Changes to a nanobody against a molybdopterin synthase subunit

The target was the molybdopterin synthase sulfur carrier subunit from a BD1-7 clade bacterium.

Target sequence: MIRVLFFAKLREDLGVESLDIGFDSDIQSIHDIIARIRDQRGNDFADNITADGIVTALNHQIVKGNLPVNDGDEVAFFPPVSGG

Starting nanobody, numbered sequentially rather than by an antibody scheme: QVQLQESGGGLVQAGGSLKLSCTASGLVSSLETMGWFRQIARKKREFVASILLEYGITNYLDSVKGRFIISRDDAKNTLYLQMNSLKPEDTAVYYCAAVGVMSFSEDSEDFDYWGQGTQVTVSS

A model of the two together, with the target as the first chain:
């Protein structure tokens, strides 16, 4: 299982705090996780987590690009920082 | 309202290690992001690392990733920077910084509170 977390305003807008994604041979990278979420939750959900300014963390560290993932990994999505 | 005090700087040979500390005092419950910046000579302060205090999410300058580890001790209101495999180009004055909002910024202008700085010198 890969655990996917949504924080701050993103969590509020999606109405979901977390998802568990089964780790199998079709899941090798962050983009694969997003593709699985699009299949399970629809395009609007996936578009919110891929919008400009969304910040991604892998195992508590901010990352950029399509990084590899392993079973037991945690992926988090944060909205852009806004004032107030 | 918030005071930051760095310590742990010094002289070390290339390949060595140092651990910097930053103790926060005052209205520390208002802080959401803390980090480390460094300044070489009279250049602009360069982002080194940051941590989101509530979530423990870290961000690093690419050239220090894997060598430097940011961490904190909530009980002591202390931020740390473990610096390993030090290189001469890591020589700088290191500053602790903080801000009262969740921030992913690497820009020194987005941080409100600053320490006095601690000198780290890495000899070749």
């Amino acid at each position: 299982m890969i655990r996917v977390l949504f924080f701050a305003k993103l969590r509020e807008d999606l109405g979901v705090e977390s998802l568990d994604i089964g780790f199998d041979s079709d899941i090798q990278s962050i983009h694969d996780i997003i593709a699985r979420i699009r299949d399970q939750r629809g395009n609007d959900f996936a578009d919110n987590i891929t919008a400009d300014g969304i910040v991604t963390a892998l195992n508590h560290q901010i990352v950029k690009g399509n990084l590899p993932v392993n079973d037991g990994d945690e992926v988090a999505f944060f909205p852009p920082v806004s004032g107030g | 309202q918030v005071q930051l005090q760095e310590s742990g700087g010094g002289l070390v040979q290339a390949g060595g290690s140092l651990k910097l500390s930053c103790t926060a005092s005052g209205l520390v419950s208002s802080l959401e992001t803390m980090g480390w910046f460094r300044q070489i000579a009279r250049k602009k302060r360069e982002f080194v690392a940051s941590i989101l205090l509530e979530y423990g999410i870290t961000n690093y300058l690419d050239s220090v990733k894997g060598r430097f580890i940011i961490s904190r001790d909530d009980a002591k209101n202390t931020l740390y920077l473990q610096m390993n495999s030090l290189k001469p180009e890591d020589t700088a004055v290191y500053y602790c910084a903080a801000v009262g909002v969740m921030s992913f910024s690497e820009d020194s202008e987005d941080f409100d509170y600053w320490g006095q700085g601690t000198q780290v010198t890495v000899s070749s």

Every structure and every verdict on binding here comes from prediction, not measurement.

1. Y55L+T58S+F104V was made on the starting design. In the binder's CDR2, Tyr55 lay against target Phe7 and Phe78, and Thr58 paired its backbone with target His60 and Ile62; in CDR3, Phe104 covered target Val55, Ile62, Phe78 and Val81. Against the start, the prediction was better, and this variant became the incumbent. Leu55 kept Phe7, Ser58 kept the hydrogen bonds, Val104 met target Val55, Ile62 and Pro80, and binder Leu52 now reached Phe78. Smaller side chains may have let the loops settle closer, though no single change can take the credit.

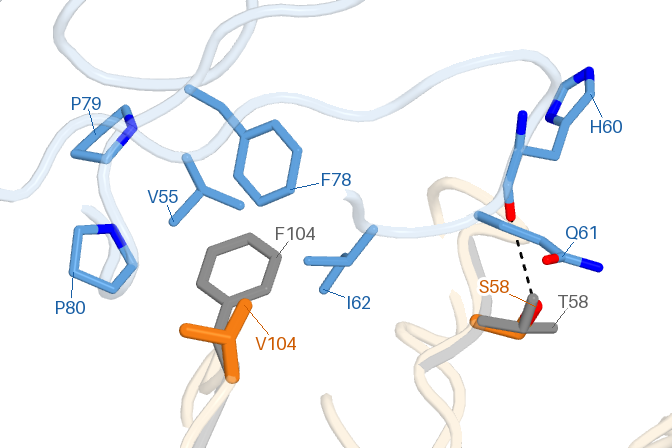
F104V and T58S near target Val55, His60, Ile62 and Pro80, with old side chains gray, new ones orange and target residues blue. The close-ups each come from a single predicted structure, whose polar contacts are dashed; only those that persist from model to model count as bonds in the text.

2. L55M+G56S+M102P changed binder Leu55, which touched target Phe7, Gly56, which grazed target His60, and Met102, which rested on target Phe78. The variant was predicted to lose affinity and was set aside. Met55 and Ser56 made much the same contacts as their predecessors, while Pro102 sat on target Val81 instead of Phe78. Leaving that ring, or stiffening CDR3 with proline, could account for the loss.

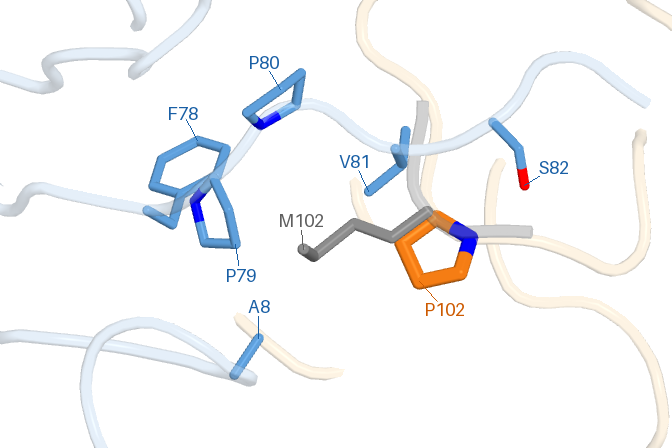
M102P beside target Phe78, Pro80 and Val81.

3. I57W replaced the binder isoleucine nestled among target Phe7, Ala57, His60, Ile62 and Phe78. There was reason to expect far weaker binding, so the incumbent stayed. The variant could not be placed reliably on the target. A hollow that suits isoleucine probably has no room for an indole.

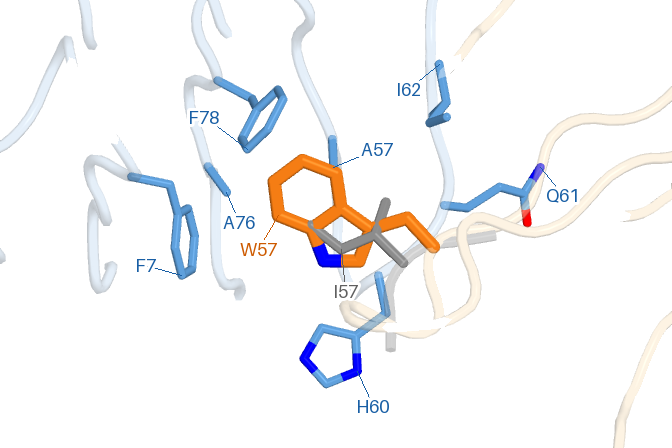
I57W among target Phe7, Ala57, His60, Ile62 and Phe78.

4. N59I changed binder Asn59, which lay against target Ile62. In the modelled complex, the variant bound far less favorably than the incumbent, and no dependable arrangement emerged. A hydrophobic neighbor was evidently not enough to make isoleucine welcome. Its branching may fit poorly beside the backbone pairing, but the contacts do not settle the cause.

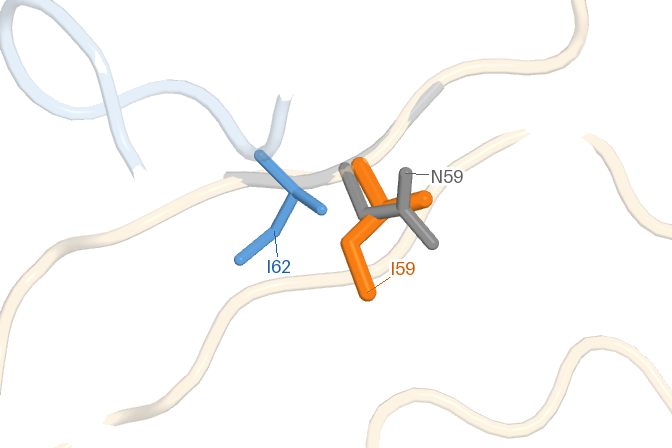
N59I next to target Ile62.

5. L52P+S58R+N59Q altered binder Leu52, on target Phe78, Ser58, hydrogen-bonded to target His60 and Ile62, and Asn59, also on Ile62. The computed result was far worse than the incumbent's. There was no trustworthy complex from which to read new contacts. Proline may have distorted CDR2, although replacing Asn59 alone had already proved costly.

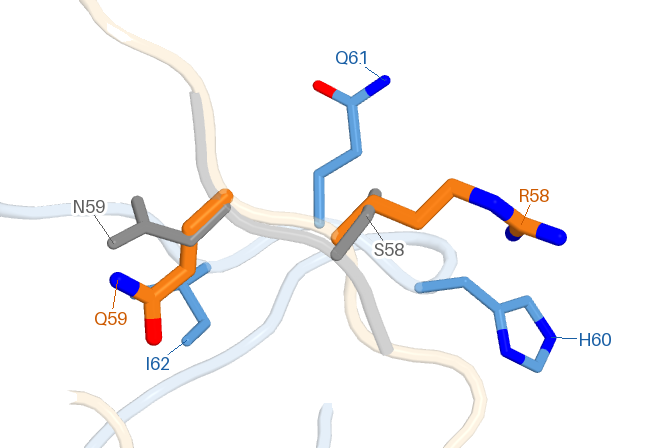
S58R and N59Q, laid onto the incumbent's pose, near target His60, Gln61 and Ile62.

6. L52Q+V104F put an amide where binder Leu52 touched target Phe78, and restored the original ring where Val104 touched target Val55, Ile62 and Pro80. Predicted affinity fell, and neither change was kept. Gln52 had no lasting contact, Phe104 recovered its starting partners, and binder Glu106 formed a salt bridge with target Lys64. Those gains apparently did not repay the loss of leucine on Phe78, or the larger ring was itself a burden.

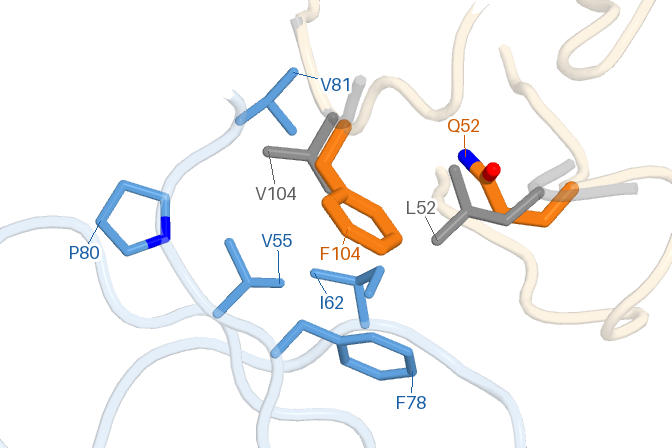
V104F and L52Q with target Val55, Ile62, Phe78 and Val81.

7. N59M+S103M+V104H changed binder Asn59, on target Ile62, Ser103, which just brushed target Pro80, and Val104, on target Val55, Ile62 and Pro80. Much weaker binding was to be expected, and the incumbent stood. No convincing binding mode was found. A polar imidazole may suit that hydrophobic patch poorly, but its effect cannot be separated from those of the two methionines.

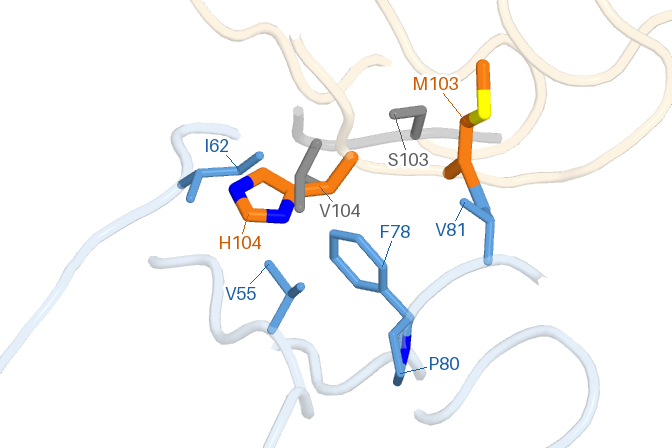
V104H and S103M near target Val55, Ile62 and Pro80.

8. N59Y+V104L enlarged binder Asn59 and Val104, which shared target Ile62, the valine also reaching target Val55 and Pro80. As modelled, the variant bound far less favorably than the incumbent. Its position on the target was uncertain. Valine to leucine is the milder change, so suspicion falls mainly on position 59, in line with trial 4.

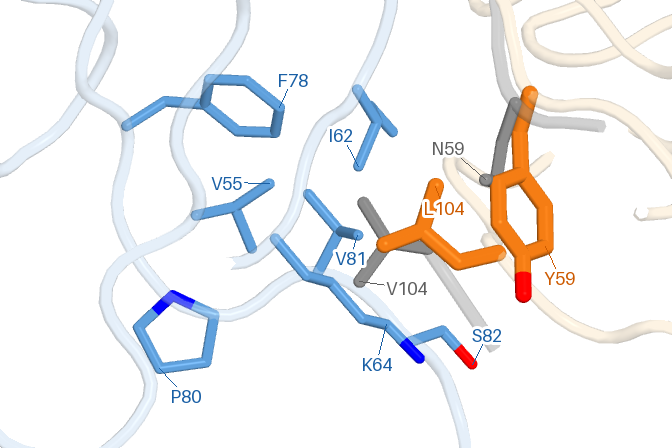
V104L and N59Y around target Val55, Ile62, Lys64 and Pro80.

9. G56N gave a side chain to binder Gly56, which only skimmed target His60. Compared with the incumbent, the prediction was better, and the change was carried forward. Asn56 made a hydrogen bond to His60 through its backbone, and binder Met102 picked up target Val81. Asparagine tolerates many of the turn conformations that glycine adopts while being less flexible, so it may have steadied the loop in a shape suited to that bond.

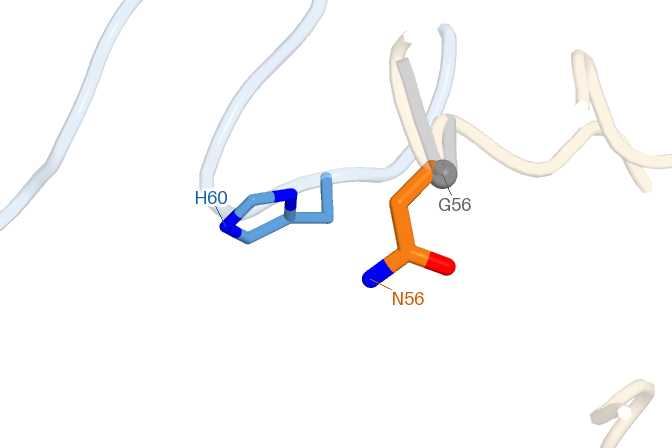
G56N beside target His60.

10. E54K+F111W changed binder Glu54 in CDR2 and Phe111 in CDR3, neither in regular contact with the target. The variant was predicted to gain affinity and became the incumbent. Lys54 and Trp111 made no lasting contact either, but CDR3 shifted its grip: Val101 met target Val81, Met102 moved its packing from Val81 to target Phe78, and Val104 renewed its contact with target Pro80. An indirect effect on loop shape or charge is plausible, though the contacts do not show which change mattered.

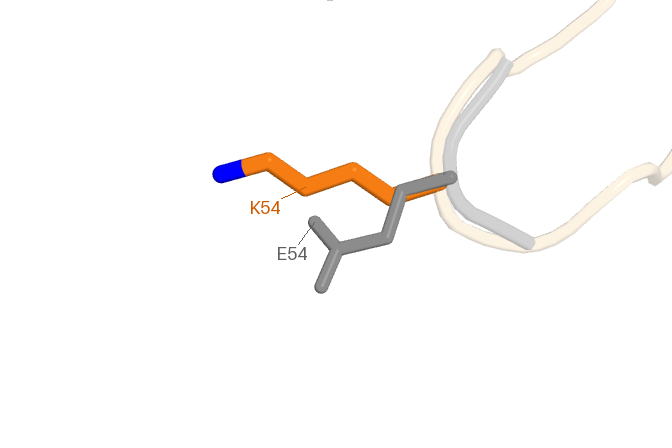
E54K, with no target residue close enough to be drawn.

11. N56G+S58R changed binder Asn56, hydrogen-bonded to target His60, and Ser58, which paired with the target backbone at His60 and Ile62 and also bonded to the His60 backbone through its hydroxyl. The predictions pointed to weaker binding, and the pair was dropped. Gly56 merely grazed His60, Arg58 kept the backbone pairing without the side-chain bond, and binder Leu55 lost a contact it had by then acquired with target Phe78. Thinner hydrogen bonding around His60 is the likely reason, and undoing G56N might alone suffice.

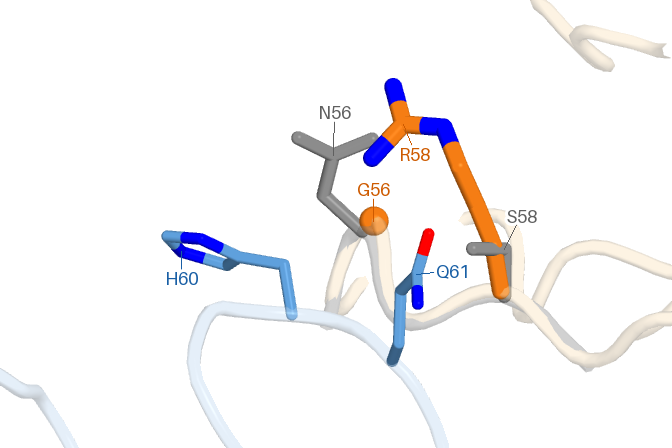
S58R and N56G beside target His60 and Gln61.

12. L55F+M102L changed binder Leu55, on target Phe7 and Phe78, and Met102, which lay on Phe78 and paired its backbone with target Val81. In the computed complex, binding was far less favorable than the incumbent's. Phe55 touched both rings, but Leu102 left Phe78 for Val81, and its backbone bond moved to target Ser82. Binder Val101 lost Val81, and Val104 lost target Pro80. CDR3 seems to have slipped along the target's tail, perhaps because branched leucine cannot reach as methionine does, though Phe55 may have contributed.

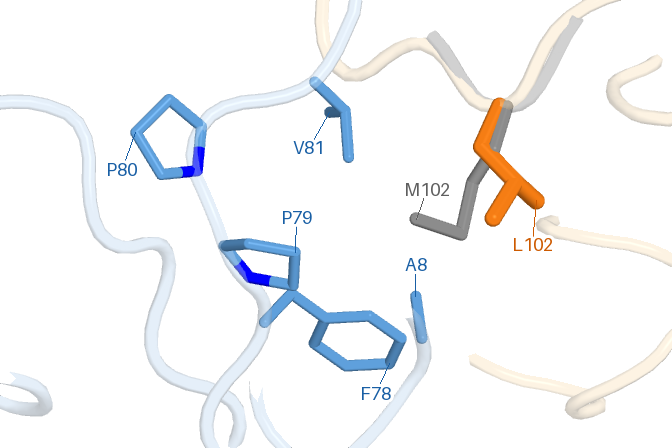
M102L near target Phe78, Pro80 and Val81.

13. L52V+L55F+N59S changed binder Leu52, on target Phe78, Leu55, on target Phe7 and Phe78, and Asn59, on target Ile62. Against the incumbent, the prediction was far worse. The variant had no reliable placement. Valine and serine may have been too short for their partners, and phenylalanine too bulky, but the three effects are entangled.

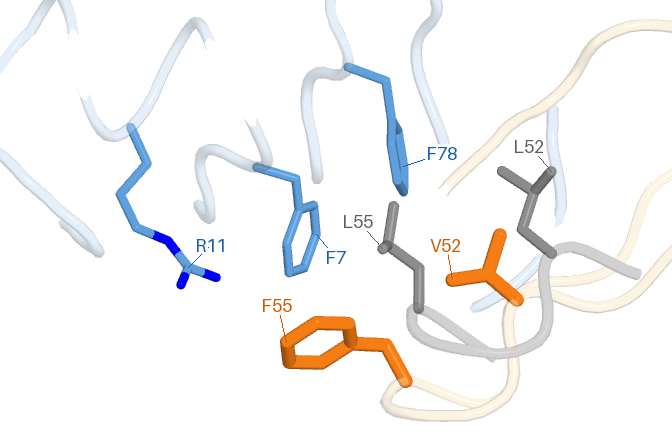
L55F and L52V with target Phe7, Arg11 and Phe78.

14. I57H+M102L replaced binder Ile57, set among target Ala57, His60, Ile62 and Phe78, and Met102, which engaged target Phe78 and Val81. The variant was predicted to lose a great deal of affinity and was discarded. No credible complex emerged. Histidine probably fits poorly in the largely hydrophobic site at position 57, although M102L had also been part of a large loss in trial 12.

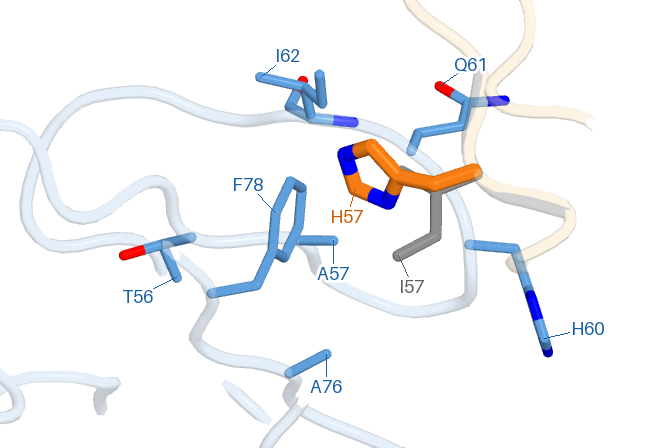
I57H, laid onto the incumbent's pose, among target Ala57, His60, Ile62 and Phe78.

15. L52I+L55Y+N59Q changed binder Leu52, against target Phe78, Leu55, against target Phe7 and Phe78, and Asn59, against target Ile62. There were grounds to expect far weaker binding, and the incumbent was retained. Ile52 and Gln59 kept their partners, Tyr55 held Phe7 but traded Phe78 for a hydrogen bond to the backbone of target Ala8, and binder Ile57 gained Phe7. These modest differences do not explain so large a drop.

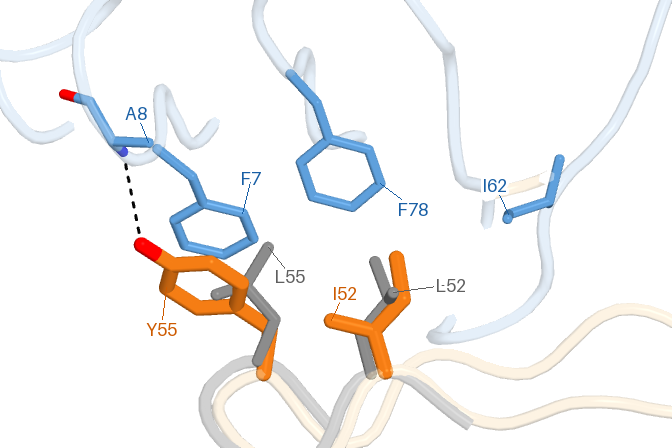
L55Y and L52I near target Phe7, Ala8 and Phe78.

16. I57G+V101F removed the side chain of binder Ile57 from among target Ala57, His60, Ile62 and Phe78, and enlarged Val101, which touched target Val81. The modelled variant bound far less favorably than the incumbent and could not be positioned with any certainty. Glycine would leave the central hollow empty, which seems the likeliest cause, though Phe101 may also have crowded the target's tail.

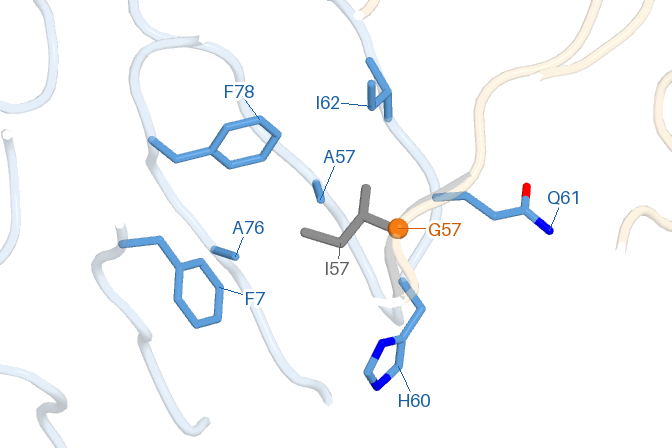
I57G, laid onto the incumbent's pose, with target Ala57, His60, Ile62 and Phe78.

The best design came from trial 10 and carried E54K+Y55L+G56N+T58S+F104V+F111W. It was predicted to bind far better than the start, with moderate confidence in the modelled interface.

Final sequence: QVQLQESGGGLVQAGGSLKLSCTASGLVSSLETMGWFRQIARKKREFVASILLKLNISNYLDSVKGRFIISRDDAKNTLYLQMNSLKPEDTAVYYCAAVGVMSVSEDSEDWDYWGQGTQVTVSS

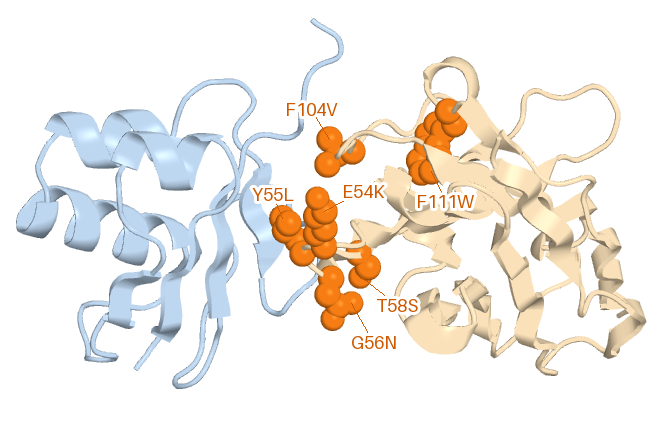
The whole final complex, with the target pale blue, the binder pale orange and the side chains that differ from the start as orange spheres.

The predictions favor a binder that covers the hydrophobic surface around target Ile62 and Phe78 with medium-sized, nonaromatic side chains while pairing its backbone with target His60 and Ile62. In the binder's CDR2, that means Ile57 at the center, Leu52 and Leu55 against the target's phenylalanines, and Asn56 and a small hydroxyl at position 58 for the hydrogen bonds to His60. Binder Asn59 is best kept, since every variant replacing it fared far worse, although only N59I tested it alone. Framework Tyr60 rested on target Gln61 and was never varied.

In CDR3, the predictions favor a flexible methionine at 102, lying on target Phe78 and backbone-bonded to target Val81, with compact valines at 101 and 104. Binder Lys54 and Trp111 helped as a pair, apparently indirectly. The clearest things to avoid are tryptophan at binder position 57 and isoleucine at 59. Combined changes also argue, less firmly, against glycine or histidine at 57, replacing Leu52 or Met102, arginine at 58, and aromatic rings at 55 or 104.